The starting design is a 73-residue minibinder modelled against the autoproteolytic subunit of the bacterial translesion error-prone DNA polymerase V.

Target sequence: MSKVSIFSPAGDYSEVPYYSGKVSAGFPGVVDEHMEDSLSLDQLLIKNPATTFFARVEGDSMINAGIFEDDILVIDRSQHAQDGDIVVALLDNEFTVKRLKTKGKLRLQAENPAYSDILITGEHQLTIWGVVTGLARNF

Starting binder sequence: MKKPKRKKLQVQFLDPNTVEIIAFDPDDDDADNEAYSVDVETAKKEIAEYLADGVELIANLSPEQLKALGIEV

A model of the two together, with the target as the first chain:
């Protein structure tokens, strides 16, 4: 089960130039004539600052969704979770990241075949803490 | 068209002003379940509607929380 460590945003940001052209895998050679106005990753990723949090991923239960250990999730607590959303949930007093499935049996689904779905039957308290709306990865 | 039925209702406070409601059927492989959060006044109204439809309440609420949601013990 993947765990997360939760952080609040710092509350400021910097805009930086960004490249608007296509980047071809396998060939270097991106030219700066495609430099446009500025972009702030905070502005791109944080739609609702008052309700947005970050979480660092621990573990590998979501690797088939492209979420890896040490990724930073962007989480919005103001959004209503829907079927198929990736959520941060509190289950048995531990935060976890899973895909919420509300159609069919209610469950938290890992995106890794090594993990079983967690069925919600009413025996364990589930809290859907927030909806994952983005991620940032440092290599 | 057949509307989905829910059999269980999990209710909990996320904070003093926010209530999570999870309405589901654990025995129906074709269920269309719901999980959402609303303010206390909205939660009170929606819980009453679920309970009027015969949905089983699953909650570990304090007596004060039950009173705030209009739930009889």
């Amino acid at each position: 089960m993947s765990k997360v460590s939760i952080f609040s945003p710092a509350g400021d940001y910097s805009e930086v130039p960004y490249y608007s052209g296509k980047v071809s895998a396998g060939f270097p050679g991106v030219v700066d004539e495609h430099m446009e106005d500025s972009l702030s990753l905070d502005q791109l990723l944080i739609k609702n600052p008052a309700t947005t949090f970050f979480a660092r991923v621990e573990g590998d239960s979501m690797i088939n969704a492209g979420i890896f250990e040490d990724d930073i999730l962007v989480i919005d607590r103001s959004q209503h979770a829907q079927d198929g959303d990736i959520v941060v949930a509190l289950l048995d007093n531990e935060f976890t990241v899973k895909r919420l499935k509300t159609k069919g049996k209610l469950r938290l689904q890992a995106e890794n075949p090594a993990y079983s779905d967690i069925l919600i039957t009413g025996e364990h308290q589930l809290t859907i803490w927030g909806v994952v709306t983005g991620l940032a990865r440092n290599f | 068209m057949k509307k989905p039925k829910r059999k269980k209702l999990q209710v909990q406070f996320l904070d003093p002003n926010t209530v999570e409601i999870i309405a589901f059927d654990p025995d129906d492989d074709d269920a269309d379940n719901e999980a959402y959060s609303v303010d206390v006044e909205t939660a009170k109204k929606e819980i009453a509607e679920y309970l009027a439809d015969g949905v089983e309440l699953i909650a570990n609420l304090s007596p004060e929380q039950l009173k705030a949601l209009g739930i009889e013990v």

The binder's first two strands lie against the target stretch from I120 to I128. Binder residues K8, Q10, Q12 and E20 hydrogen bond to the backbone there, I22 rests on target L126, and F24 sits against target L106, I120, T121 and G122. A binder loop meets target T102 to K105 through hydrogen bonds from A31 and N33 and salt bridges from D29 and D32. All structures and binding effects described here are computed, and none has been measured.

The first step substitutes L to M at position 14, and computed binding is essentially unchanged. In the binder's first strand, L14 only grazes target R77 and T127, whereas M14 settles against T127. The closer contact brings no clear benefit, so the starting design remains the current lead.

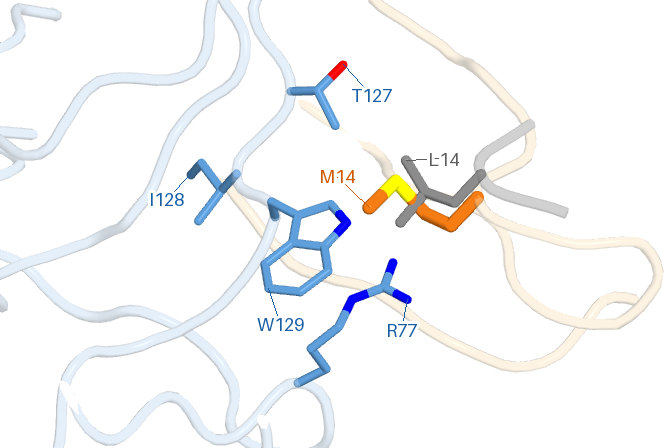
L to M at position 14 beside target R77, T127, I128 and W129, with the old side chain in gray, the new one in orange and target residues in blue. Here and below, any dashes link polar atoms that lie close in one sampled model; the description keeps to bonds found in a majority of the models.

With Q to F at position 10, in the same strand, the design is predicted to bind worse. Q10 lies against target Q125 and hydrogen bonds to the backbone of L126, a bond that a phenyl ring cannot make. The variant has no reliably placed complex, so that explanation is tentative. Q10 stays.

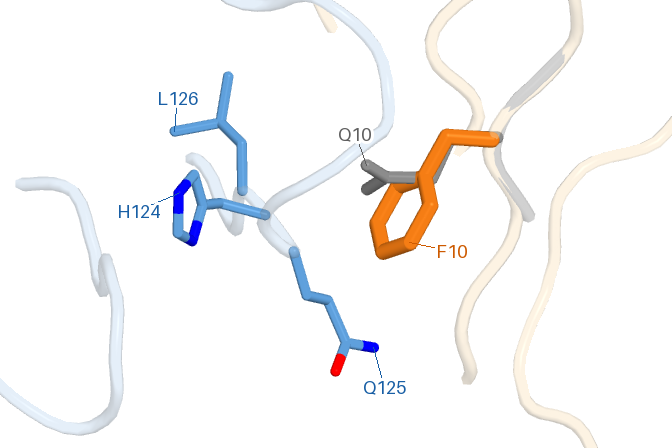
Q to F at position 10, laid onto the earlier design's pose, near target H124, Q125 and L126.

Next comes F to N at position 24, and computed binding goes down sharply. In the second strand, F24 covers a patch that includes the nonpolar target side chains L106 and I120. A small amide probably cannot replace that cover, though the variant's position on the target is uncertain. The substitution is dropped.

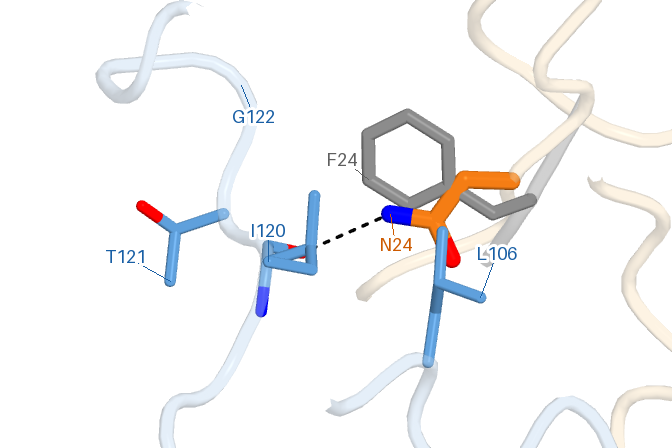
F to N at position 24, with target L106, I120, T121 and G122.

After P to A at position 26, predicted binding is weaker. P26 rests on target T121 from the loop after the second strand. Alanine offers less surface and a more flexible backbone, and either could matter, but the model gives no dependable pose to tell them apart. The current lead keeps P26.

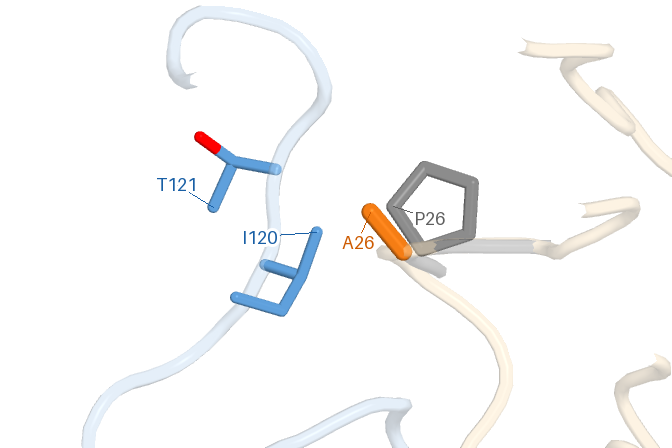
P to A at position 26, next to target I120 and T121.

The substitution L to N at position 14 makes computed binding go down and is set aside. The light contact of L14 with target R77 and T127 hardly explains this, and the variant's placement is unclear. Since methionine is tolerated, the position may prefer a nonpolar side chain, or asparagine may suit the strand poorly.

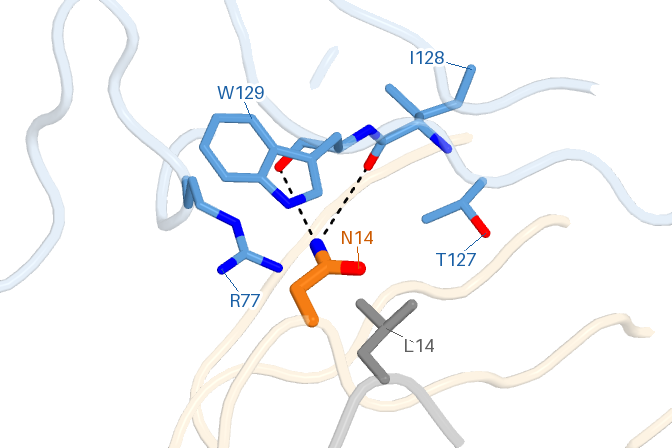
L to N at position 14, with target R77, T127, I128 and W129.

With E to Q at position 20, the design is predicted to bind better and becomes the current lead. This second-strand residue keeps its hydrogen bond to the backbone of target I128, while its packing shifts from T127 to I128. Binder Q10 gains a bond to the target H124 backbone, and binder Q12 loses one to T127. A neutral amide, able both to donate and to accept hydrogen bonds, plausibly suits the target's backbone better than a carboxylate that is costly to shield from water.

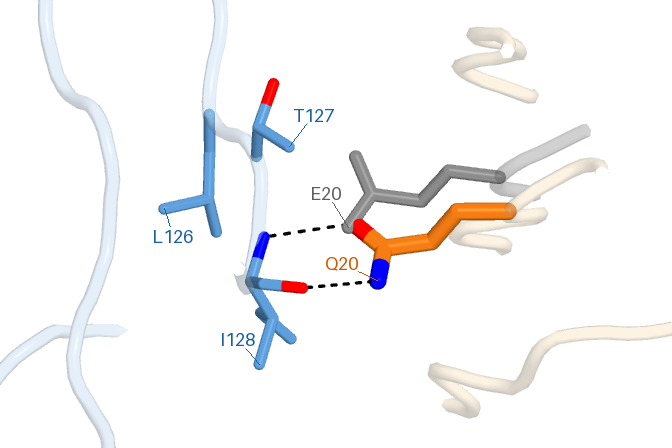
E to Q at position 20, alongside target L126, T127 and I128.

On this background, Q to F at position 10 sends computed binding far down. The ring lies against target L126 and I128, giving up the glutamine's bonds to the H124 and L126 backbone. Binder Q12 also loses its bond to L126, I22 its packing on L126, and F24 its contact with T121. The ring appears to disturb its neighbours, and Q10 is retained.

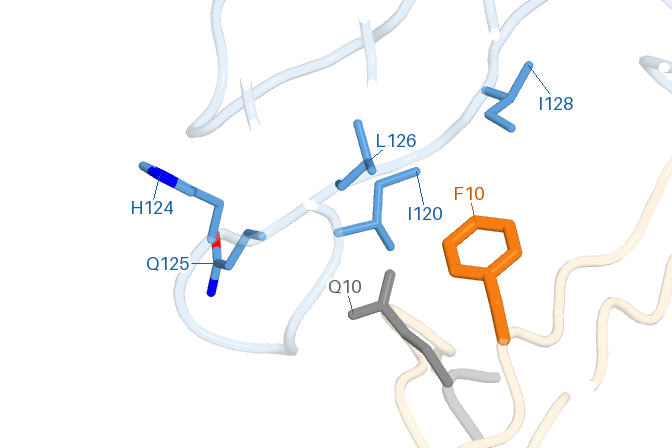
Q to F at position 10, among target I120, H124, Q125, L126 and I128.

Substituting D to N at position 30 leaves predicted binding about level. Both loop residues merely brush target G104, so the charge seems to matter little here. The current lead is unchanged.

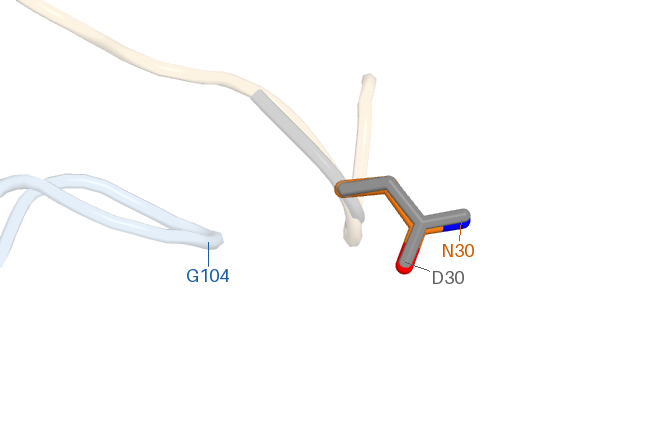
D to N at position 30, near target G104.

One step combines D to Y at position 29, A to N at position 31 and Y to T at position 36, and the result is predicted to bind much worse. In the loop, Y29 replaces the salt bridge to target K105 with a hydrogen bond and packing, while N31 keeps the backbone bond to G104. Third-strand position 36 stays marginal to target H80, and binder F24 picks up G122. The lost charge pair is a plausible cause, but the substitutions cannot be separated, and none is kept.

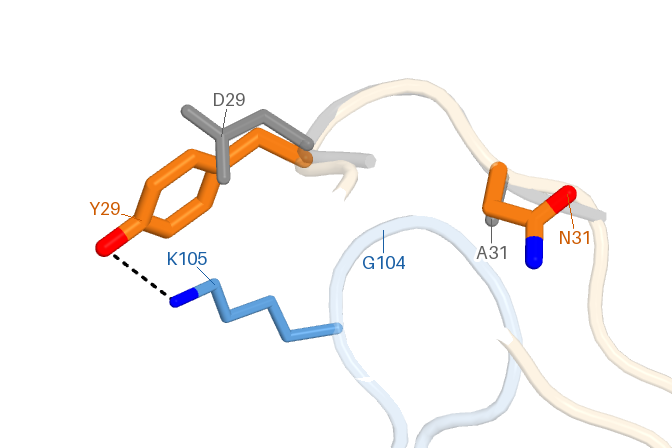
A to N at position 31 and D to Y at position 29, with target G104 and K105.

Computed binding goes down steeply with N to R at position 33. The short amide of N33 fits against target T102 and bonds to the backbone of T102 and G104, alongside a main-chain bond to T102. Arginine is probably too long for this arrangement and brings positive charge near the target's lysines, although no trustworthy pose confirms this. N33 stays.

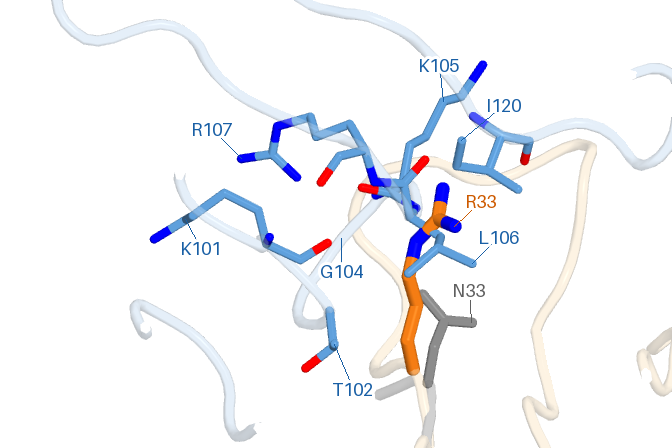
N to R at position 33, laid onto the earlier design's pose, with target K101, T102, G104, K105, L106 and R107.

With A to V at position 35, in the third strand, computed binding goes up. A35 scarcely reaches target A81 and I128, whereas V35 packs against I128, and the backbone of binder L14 gains a hydrogen bond to target R77. Valine favors strands and probably fills nonpolar space that alanine leaves open. The variant becomes the current lead.

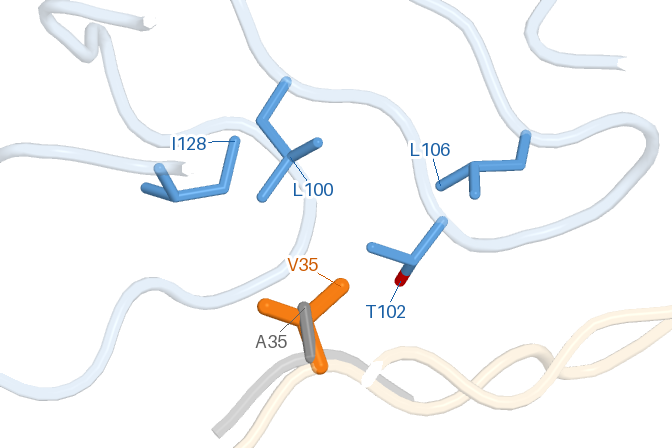
A to V at position 35, with target L100, T102, L106 and I128.

The next step joins K to Y at position 8, L to M at position 14 and F to Y at position 24, and the design is predicted to bind better. In the first strand, Y8 rests on target G122 and gives up the lysine's bond to the T121 backbone. Y24 bonds to that backbone instead, with its ring still on L106, I120 and T121. M14 reaches target W129, and the bond to R77 is no longer seen.

Elsewhere, binder N33 gains contact with target L106, the V35 backbone bonds to H80, and Q12 loses its bond to L126. Tyrosine's pairing of a ring and a hydroxyl seems apt at position 24, but the gain belongs to the group. All three substitutions enter the current lead.

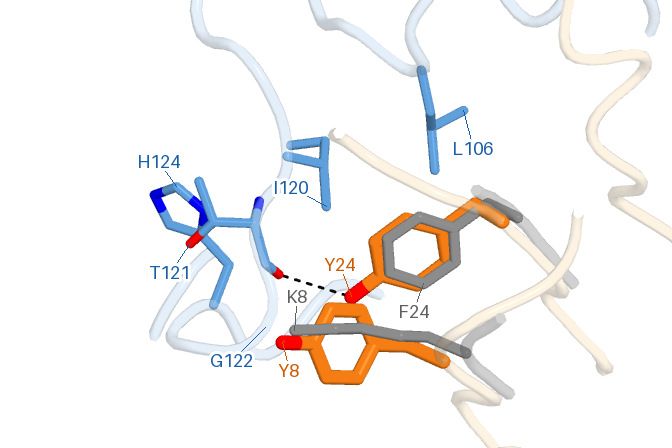
F to Y at position 24 and K to Y at position 8, with target L106, I120, T121, G122 and H124.

Together, Q to F at position 10, Y to F at position 24 and N to K at position 60 leave computed binding about where it is. F10 trades backbone bonds for packing on target I120, H124 and L126, and F24 keeps its packing without the bond to T121. K60, in a loop, moves onto target Q125, and binder V35 loses its bond to H80. New packing may offset the lost bonds. The current lead stands.

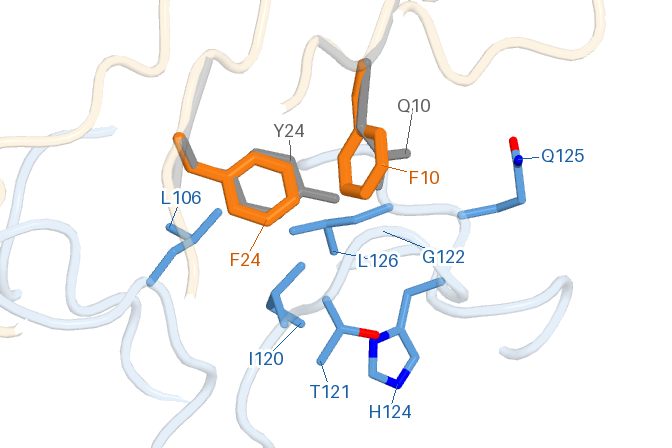
Y to F at position 24 and Q to F at position 10, with target L106, I120, T121, H124, Q125 and L126.

Predicted binding again holds steady with K to V at position 3, Q to F at position 10 and Y to F at position 24. Loop position 3 has no lasting target contact either way, and both phenylalanines sit as in the preceding step. K60 is thus not needed for F10 to be tolerated, which may instead depend on the shared F24 in this background. Nothing is carried forward.

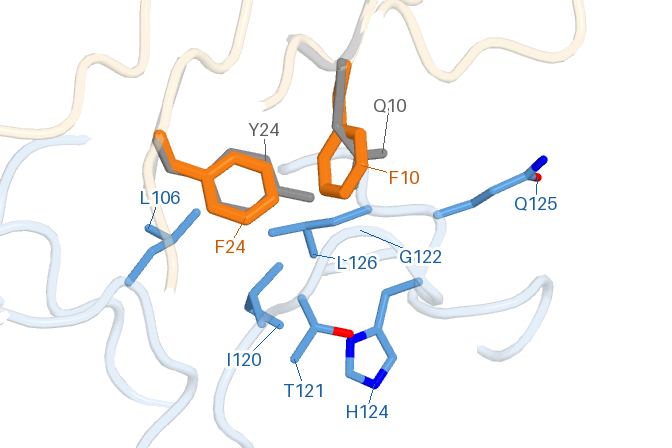
Y to F at position 24 and Q to F at position 10, near target I120, T121, G122, H124 and L126.

The combination of Q to F at position 10, Q to D at position 12 and S to N at position 37 is predicted to bind worse and is not adopted. F10 again exchanges backbone bonds for packing, now with Y24 present. First-strand D12 adds a hydrogen bond to target T127, and the backbone of third-strand N37 bonds to H80 as that of V35 lets go. Binder P26 shifts from target T121 to K105, N33 moves from L106 to T102, and V35 regains I128. F10 is the likeliest cause, given its effect alone.

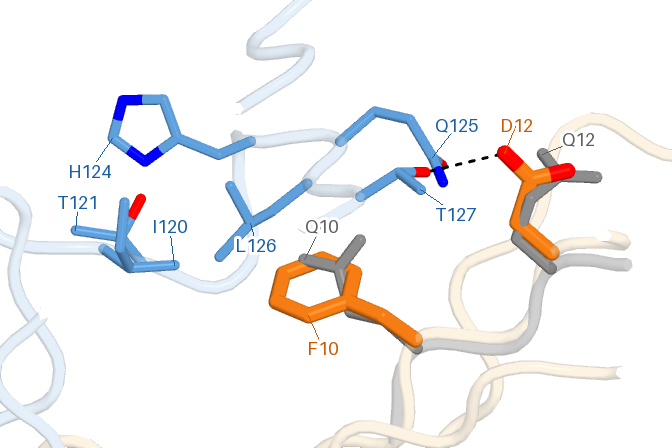
Q to F at position 10 and Q to D at position 12, with target I120, H124, Q125, L126 and T127.

With Y to Q at position 24, computed binding goes down by a large margin. Q24 retains only target L106, losing I120 and both the packing and the bond at T121. Binder Q10 leaves target Q125 and P26 leaves T121, while contacts form from P26 to K105, N33 to T102 and V35 to I128. As with asparagine, an amide appears unable to stand in for the broad ring, so Y24 stays.

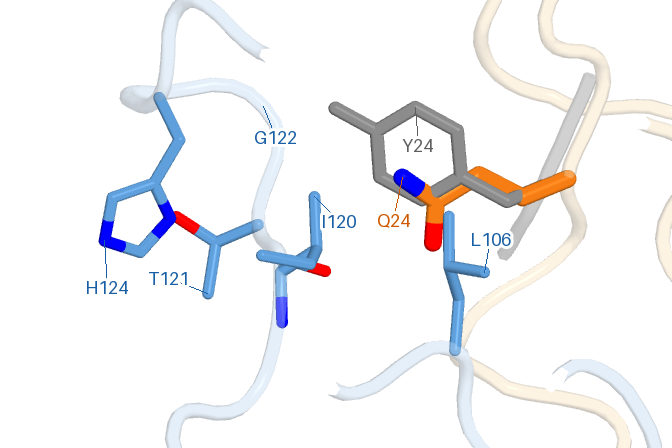
Y to Q at position 24, with target L106, I120, T121, G122 and H124.

A step with Q to L at position 20, P to W at position 26 and Y to M at position 36 is predicted to bind far worse. Leucine cannot reproduce the side-chain bond of Q20 to target I128, and tryptophan is much bulkier than the proline on T121. Y36 has little contact with H80 to lose. With no well-defined complex, the cause remains unassigned, and all three are dropped.

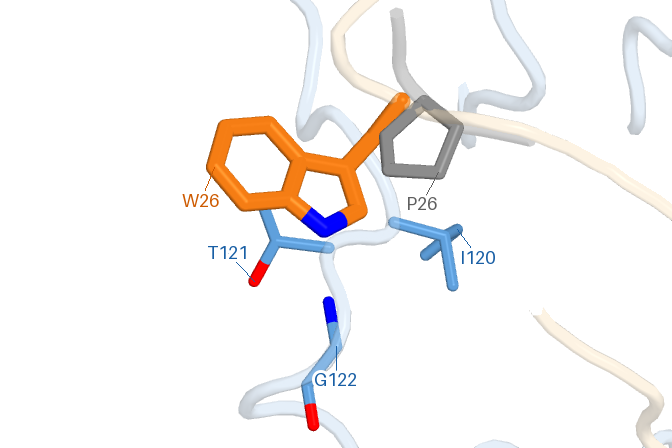
P to W at position 26, beside target I120, T121 and G122.

With L to I at position 9, Q to D at position 12 and S to N at position 37, computed binding goes up, and the variant becomes the current lead. D12 adds a hydrogen bond to its packing on target T127, whose hydroxyl suits a short carboxylate. N37 only skims target Q79 and H80, and I9 makes no sustained contact, so any effect of it is probably indirect. Binder N33 gains target T102, while V35 gains I128 and loses its H80 bond. No substitution is isolated, but the contrast with the earlier D12 and N37 variant adds to the suspicion that F10 holds that one back.

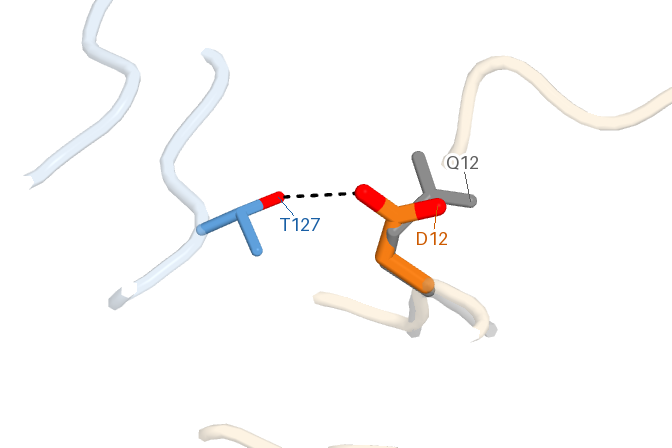
Q to D at position 12, against target T127.

Applied alone to the current lead, Q to F at position 10 makes predicted binding much weaker. F10 lies on target I120, Q125 and L126 but forfeits the bonds to the H124 and L126 backbone, and binder P26 swaps T121 for a backbone bond to K105. The ring's packing apparently fails to repay those losses here, and Q10 is kept.

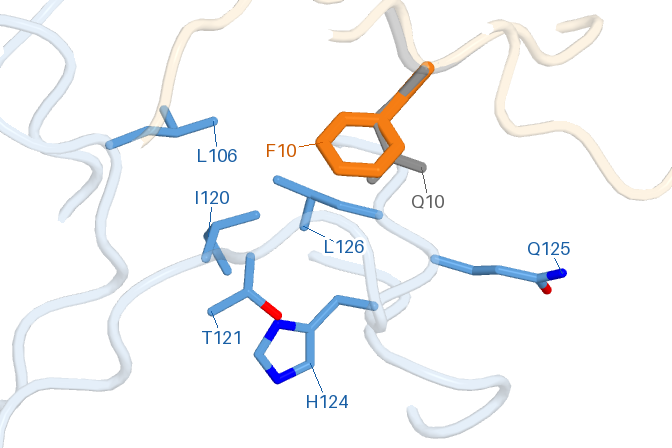
Q to F at position 10, with target L106, I120, T121, H124, Q125 and L126.

The best design overall adds Y8, I9, D12, M14, Q20, Y24, V35 and N37 to the starting binder. It is predicted to bind far better than the start, with a confidently modelled interface.

Final binder sequence: MKKPKRKYIQVDFMDPNTVQIIAYDPDDDDADNEVYNVDVETAKKEIAEYLADGVELIANLSPEQLKALGIEV

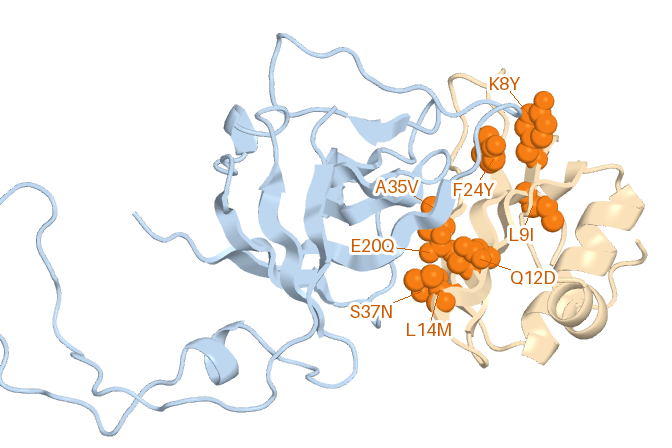
The whole final complex, with the target in pale blue, the binder in pale orange and side chains that differ from the start as orange spheres.

The predictions favor a binder that meets this target's exposed backbone with neutral amides: Q10 for target H124 and L126, Q20 for I128, and N33 for T102 and G104. They favor an aromatic ring at binder position 24 over target L106, I120 and T121, valine at 35 against I128, and proline at 26 on T121. Y8 on target G122, D12 on T127, M14 on W129 and the D29 salt bridge to K105 are compatible with good predicted binding, though their individual benefits are not established.

The substitutions to avoid are amides at position 24, arginine at 33, alanine at 26 and asparagine at 14. Phenylalanine at 10 lowers computed binding whenever it is introduced alone and at best breaks even in combination, so added nonpolar contact appears to be an unreliable replacement for hydrogen bonds to this target's backbone.